# Side-chain substitutions in a minibinder against the minor capsid protein

The target is the minor capsid protein, and the binder is an 86-residue minibinder.

Target sequence: MAVFEHGPISFAVAKPVSKRRLVKLGETGVEHAGASDDVFGATATAGIPKDTRNGVNNAVIGPESTVAVYTAPAAVKLEFTGEASTFKVGAKVSAADDGKVAATGSKQVGVVVRPPVGKFVTVRLTVPA

Starting binder sequence: SKLALKNLIKSFLKKFGGKEAIRKINNIDFNAIRSREDMEDMLEYVADLFLAIVKKAKKNGASKKEIAKMFRDMKAFVKEYKKMMQ

The predicted pose of the binder on its target:
Amino acid sequence: MAVFEHGPISFAVAKPVSKRRLVKLGETGVEHAGASDDVFGATATAGIPKDTRNGVNNAVIGPESTVAVYTAPAAVKLEFTGEASTFKVGAKVSAADDGKVAATGSKQVGVVVRPPVGKFVTVRLTVPA
Amino acid sequence: SKLALKNLIKSFLKKFGGKEAIRKINNIDFNAIRSREDMEDMLEYVADLFLAIVKKAKKNGASKKEIAKMFRDMKAFVKEYKKMMQ
């Protein structure tokens, strides 16, 4: 039996993504997930679509055209919206707009494992289920 | 110390009257800050709060000289912050 690694898998970027955001997977790649979307995973780094990068052989001039996407059960830092004090260890978090997380919402994405530092909360993902 | 870090940040933001920014800092559990990456995440957050304060100051008619002083204060703050990262 192969013990499959739960490391991230790289995906093409359909629309610009920021670091530490929830993403959904579409036909041409990932983009920020909204509050009502089925969340595919989370980014650690920023990415831009291949056709948006400068069109020459200087692939290092900006964000990459692929991003690593982390999925359950990874623990990841995610940008949150709302009050930092609402994100207590063990609390459930949900998808919010623009790939952020909120303390409330209809699409639960994980649980808090470390309280916010700066604008990022550490979440153990429960998505995709 | 984590109290010293919190006080450094709040002292900087108080220079601009940054009441909302200070409230947001007070909501952070500074005991969660454990790594250099955490310190970098906090500095990024303070920079974001600072830039929001600058944007508001510009809308309220702050002069170019006033804005330049704010950025000099930010530069001095970053220098002190980085000493705490060591």

All structures and binding outcomes described here are computed predictions, untested by experiment.

## 1. Y45F

Binding-wise, the Y45F variant is predicted to improve on the starting design. Y45, in the binder's third helix, lies against G118 and K119 of a target loop. Phenylalanine keeps the ring and the G118 contact but gives up the hydroxyl and the K119 contact. Glycine leaves the backbone exposed, which plausibly suits a flat ring, although the contacts do not explain the gain. This design becomes the parent.

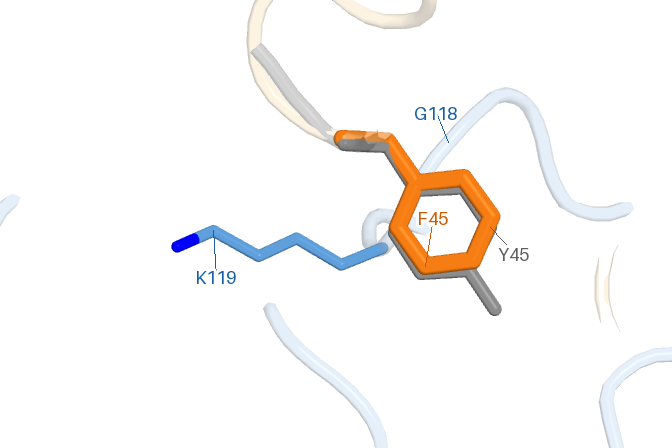
Y45F beside target G118 and K119, with the old side chain in gray, the new one in orange and target residues in blue. Here and below, any dashes link polar atoms that lie close in one sampled model; the text goes by what most predictions agree on, which may be fewer bonds.

## 2. D38L

In silico, the D38L variant's affinity falls far below the parent's. D38, in helix 3, forms salt bridges with target K77 and R114 and rests against V117. With leucine, the binder cannot be placed reliably on the target, so its new contacts are unknown. A hydrocarbon side chain probably leaves these basic residues without a needed partner. D38 is retained.

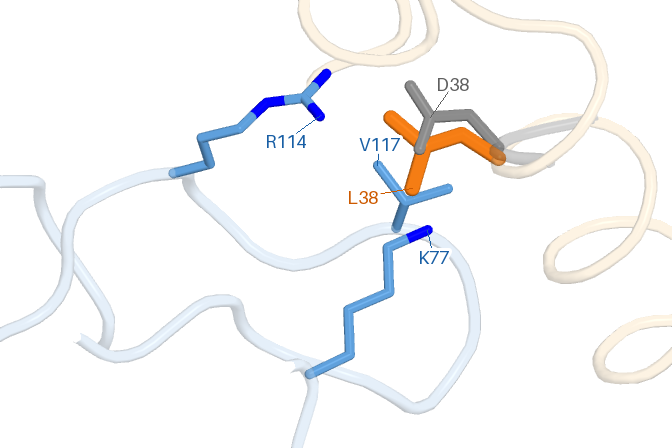
D38L, with the variant superimposed on the parent's pose, near target K77, R114 and V117.

## 3. E44K

Grafting E44K onto the parent loosens its predicted grip on the target. The helix 3 glutamate pairs with target K19 and K119, whereas lysine finds no lasting partner. Reversing the charge probably replaces attraction with repulsion, and the substitution is discarded.

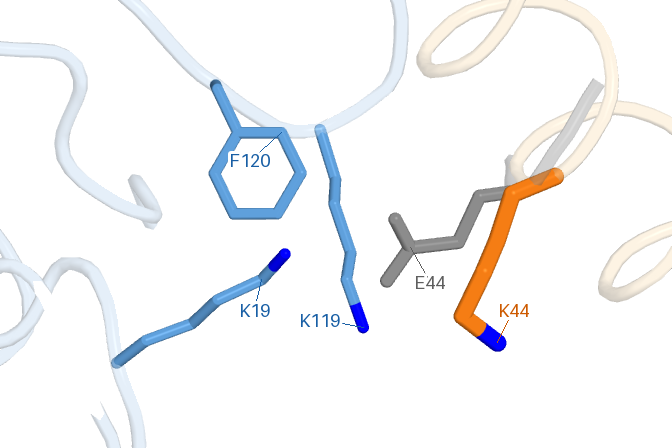
E44K near target K19, K119 and F120.

## 4. F45T

For the binder in complex with the target, F45T is predicted to reduce affinity sharply. Threonine still touches target G118 and adds a hydrogen bond to the K119 backbone. Binder I28 and M42 also come against G118, and E44 against K119, while M42 leaves target V117. The new contacts apparently cannot replace the broad surface of an aromatic ring, and F45 stays.

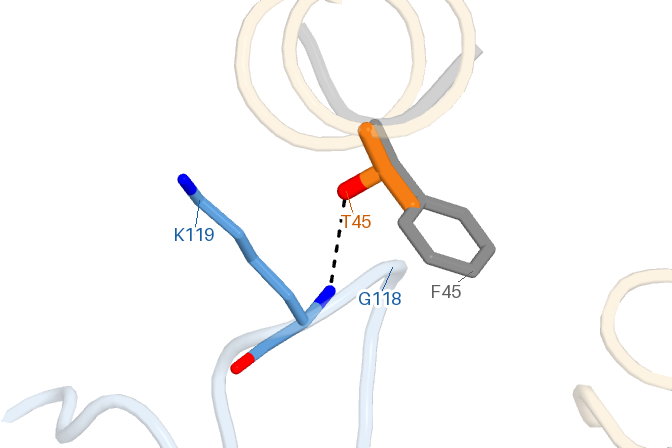
F45T beside target G118 and K119.

## 5. D41E

The D41E mutant should bind the target far less avidly than the parent. D41, in helix 3, forms salt bridges with target R20 and K77 and lies against F120. Glutamate keeps the bridges but leans on K77 instead of F120. Binder D38 also loses target V117, and binder E44 its bridge to K119. Because the charge is conserved, the extra methylene seems to upset a close fit. The parent is unchanged.

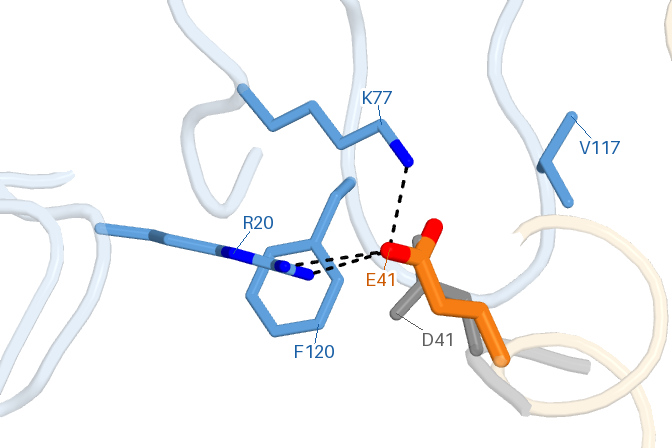
D41E among target R20, K77, V117 and F120.

## 6. R34N

Binding-wise, the R34N variant is predicted to be essentially unchanged. R34, in the binder loop before helix 3, sits against the like-charged R114 of the target. Asparagine removes that pairing and makes no persistent contact. Any repulsion was presumably minor or offset by the arginine's packing, and R34 is kept.

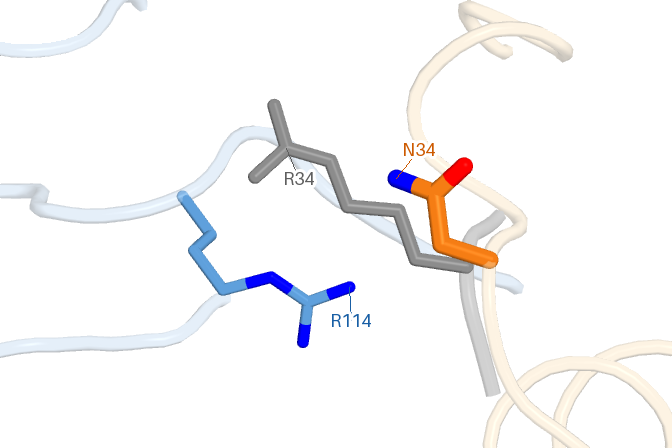
R34N near target R114.

## 7. I28Q

In silico, the I28Q variant's affinity improves over the parent's. I28, in the binder loop after helix 2, only grazes target A84, P116 and G118. Glutamine settles against G118 and hydrogen-bonds to its backbone, while binder N27 gains a hydrogen bond to target S85. An amide can satisfy exposed backbone groups as isoleucine cannot, which likely accounts for the gain. The design carrying I28Q+Y45F becomes the parent.

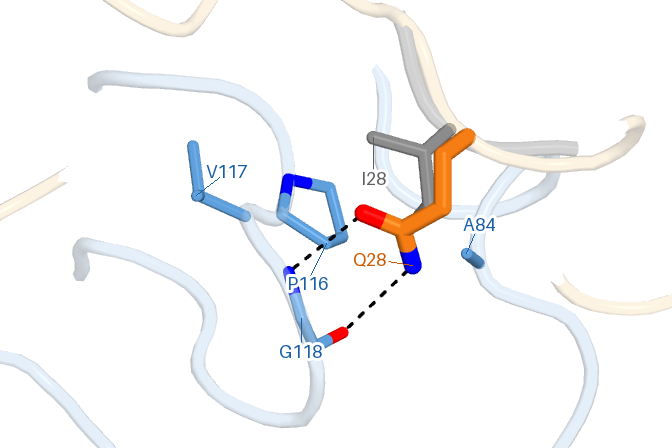
I28Q near target A84, P116, V117 and G118.

## 8. Q28M

Grafting Q28M onto the parent weakens its modelled hold on the target. Methionine has a similar reach and still meets target G118, but the backbone hydrogen bond disappears. Binder N27 also loses its hydrogen bonds to target E83 and S85. This suggests that glutamine's polar tip matters more than its length, and Q28 stays.

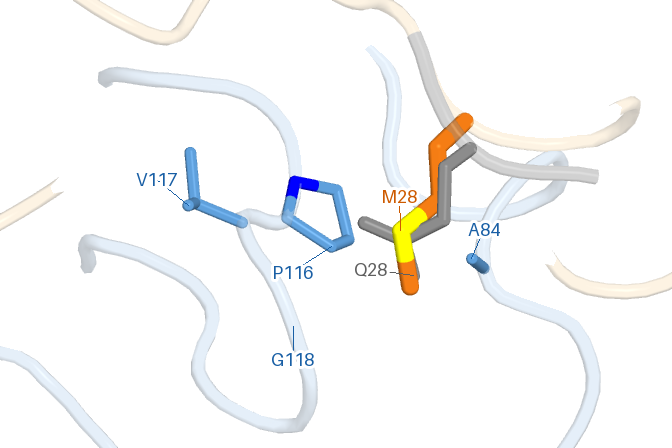
Q28M near target A84, P116, V117 and G118.

## 9. R34W

In the modelled complex, R34W is roughly affinity-neutral. Tryptophan trades the arginine's proximity to target R114 for contact with V117. Meanwhile, binder A32 loses its backbone hydrogen bond to R114 and its contact with P115, and binder I33 parts from V117. The indole may compensate for these losses, but it brings no net benefit and is not adopted.

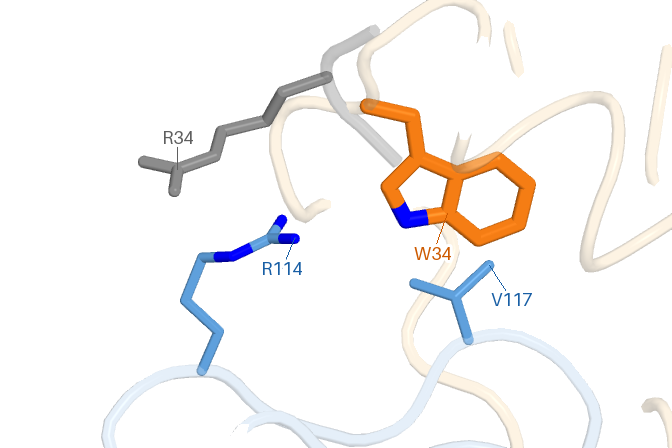
R34W near target R114 and V117.

## 10. E37G

The E37G mutant should bind the target about as well as the parent does. E37, in helix 3, forms salt bridges with target R20 and K77, whereas glycine only brushes K77. Binder D41 engages the same basic residues and D38 also pairs with K77, so E37's charge may be redundant. With no gain, the parent stands.

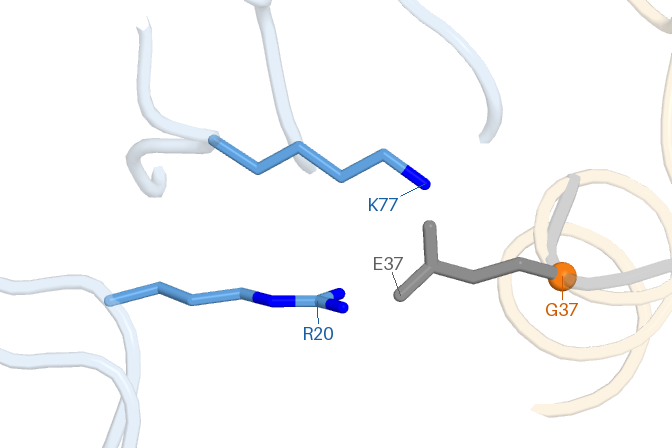
E37G near target R20 and K77.

## 11. D41Y

Binding-wise, the D41Y variant is predicted to be severely impaired. Tyrosine hydrogen-bonds to target R20 and lies against K77 and F120, but the aspartate's salt bridges are gone. Binder N27 also loses its hydrogen bond to S85, E37 its bridge to K77, and E44 its contact with F120. Taken with D41E, this suggests that the site has little room for anything larger than aspartate, which is retained.

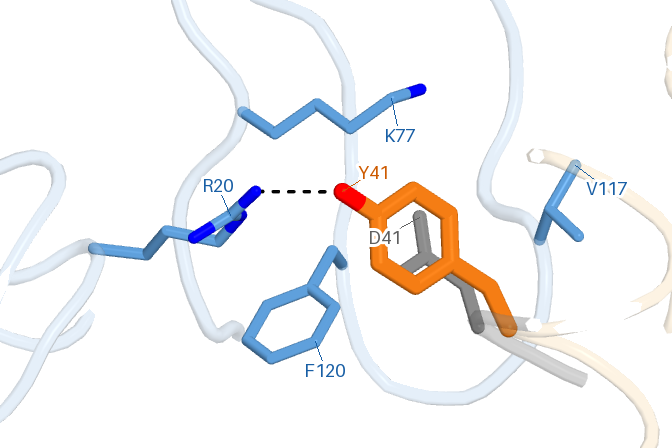
D41Y among target R20, K77, V117 and F120.

## 12. R34Q

In silico, the R34Q variant's affinity is on par with the parent's. Glutamine removes the positive charge beside target R114 and only skims that residue. As with asparagine and tryptophan, relieving the apparent repulsion earns nothing, so position 34 seems to contribute little. R34 remains.

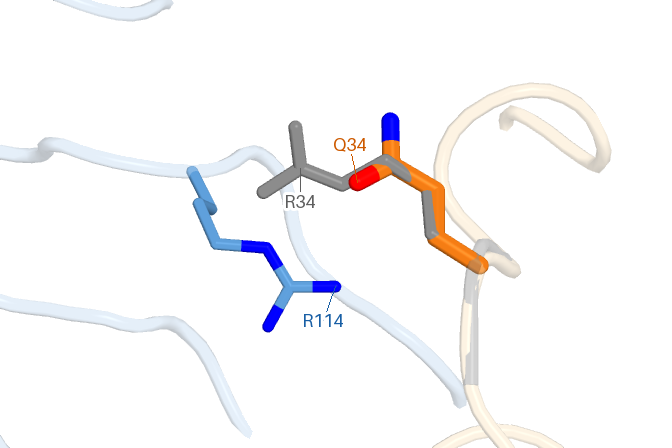
R34Q near target R114.

## 13. E37A

Grafting E37A onto the parent leaves its predicted grip about the same. Alanine gives up the salt bridges to target R20 and K77 and has no consistent contact of its own. Alanine favors helices much more than glycine does, yet they fare alike, supporting the inference that these bridges are dispensable. The substitution is not carried forward.

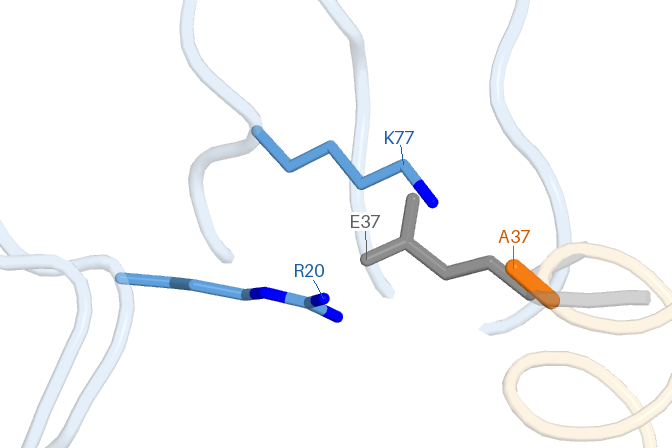
E37A near target R20 and K77.

## 14. F45Y

For the bound complex, the reversion F45Y is computed to be about affinity-neutral. Tyrosine keeps the contact with target G118 and regains K119, while binder N27 loses its hydrogen bond to S85. The earlier advantage of phenylalanine does not recur with Q28 present, and the contacts do not show why. The ring appears to matter more than the hydroxyl. F45 stays in the parent.

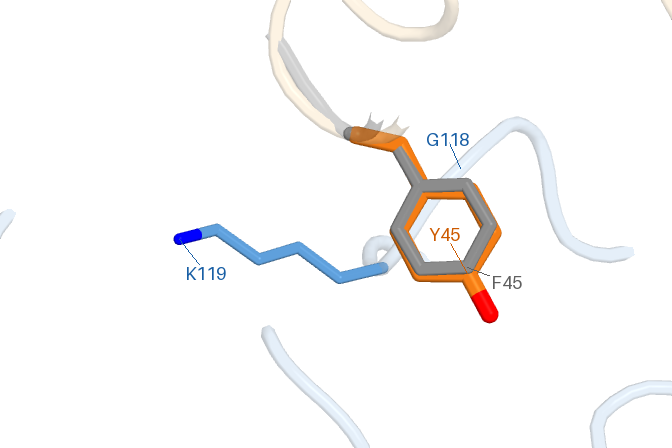
F45Y beside target G118 and K119.

## 15. E37L

The E37L mutant should bind the target much less avidly than the parent. Leucine forfeits the salt bridges to target R20 and K77 and makes only glancing contact with K77. The binder also changes position, and its N27 loses the hydrogen bond to S85 and its E44 the contact with F120. Since glycine and alanine are tolerated, the likely cause is a bulky nonpolar group beside charged residues, rather than the missing acid. E37 is retained.

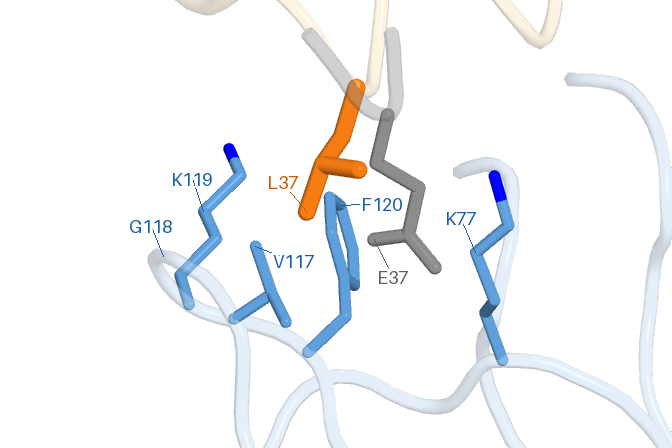
E37L, with the parent superimposed on the new pose, shown with target K77, V117, G118, K119 and F120.

## 16. I33K

Binding-wise, the I33K variant is predicted to be greatly impaired. I33, in the loop before helix 3, rests against target V117, whereas lysine holds no stable contact and binder R34 meets V117 instead. Binder A32 loses its hold on R114 and P115, and N27 its hydrogen bond to S85. R34W sheds similar loop contacts harmlessly, so these losses alone are an incomplete explanation. Isoleucine may also support the loop's shape in a way that a charged, flexible side chain cannot. The substitution is discarded.

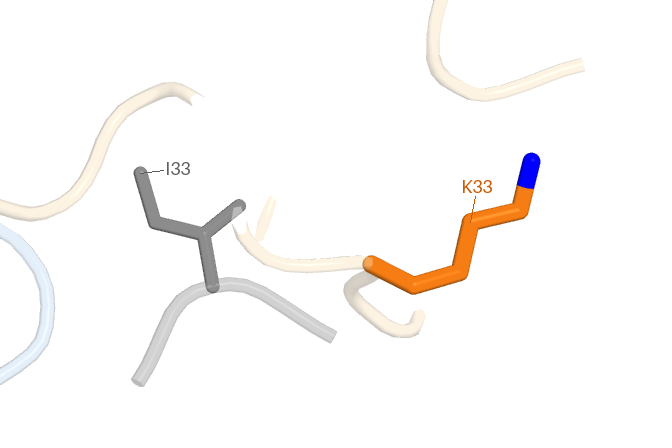
I33K, with the parent superimposed on the new pose and no target residue near enough to be drawn.

## The final design and what the target favors

The best design overall carries I28Q+Y45F. Its interface is modelled with confidence, and it is predicted to bind far better than the starting design.

Final binder sequence: SKLALKNLIKSFLKKFGGKEAIRKINNQDFNAIRSREDMEDMLEFVADLFLAIVKKAKKNGASKKEIAKMFRDMKAFVKEYKKMMQ

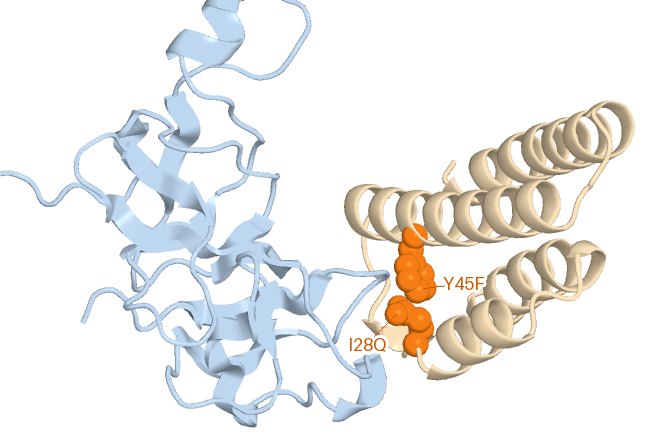
The final complex, with the target in pale blue, the binder in pale orange and the substituted side chains at positions 28 and 45 as orange spheres.

The predictions favor acidic binder residues facing the target's basic surface: D38 against K77 and R114, D41 against R20 and K77, and E44 against K19 and K119. Leucine at 38 and lysine at 44 are disfavored, and position 41 appears to need aspartate's short reach, since even glutamate is costly.

Along the target's V117–K119 loop, the predictions favor nonpolar isoleucine over lysine at binder position 33, and an aromatic ring over threonine at 45, with phenylalanine at least matching tyrosine. At 28 they prefer glutamine, which can hydrogen-bond to the G118 backbone, to isoleucine or methionine.

Binder position 34 accepts every replacement tried, and position 37 tolerates small residues but not leucine. Binder R23, N27, A32, M42 and D48 also contact the target but are never varied, so their preferences remain unknown.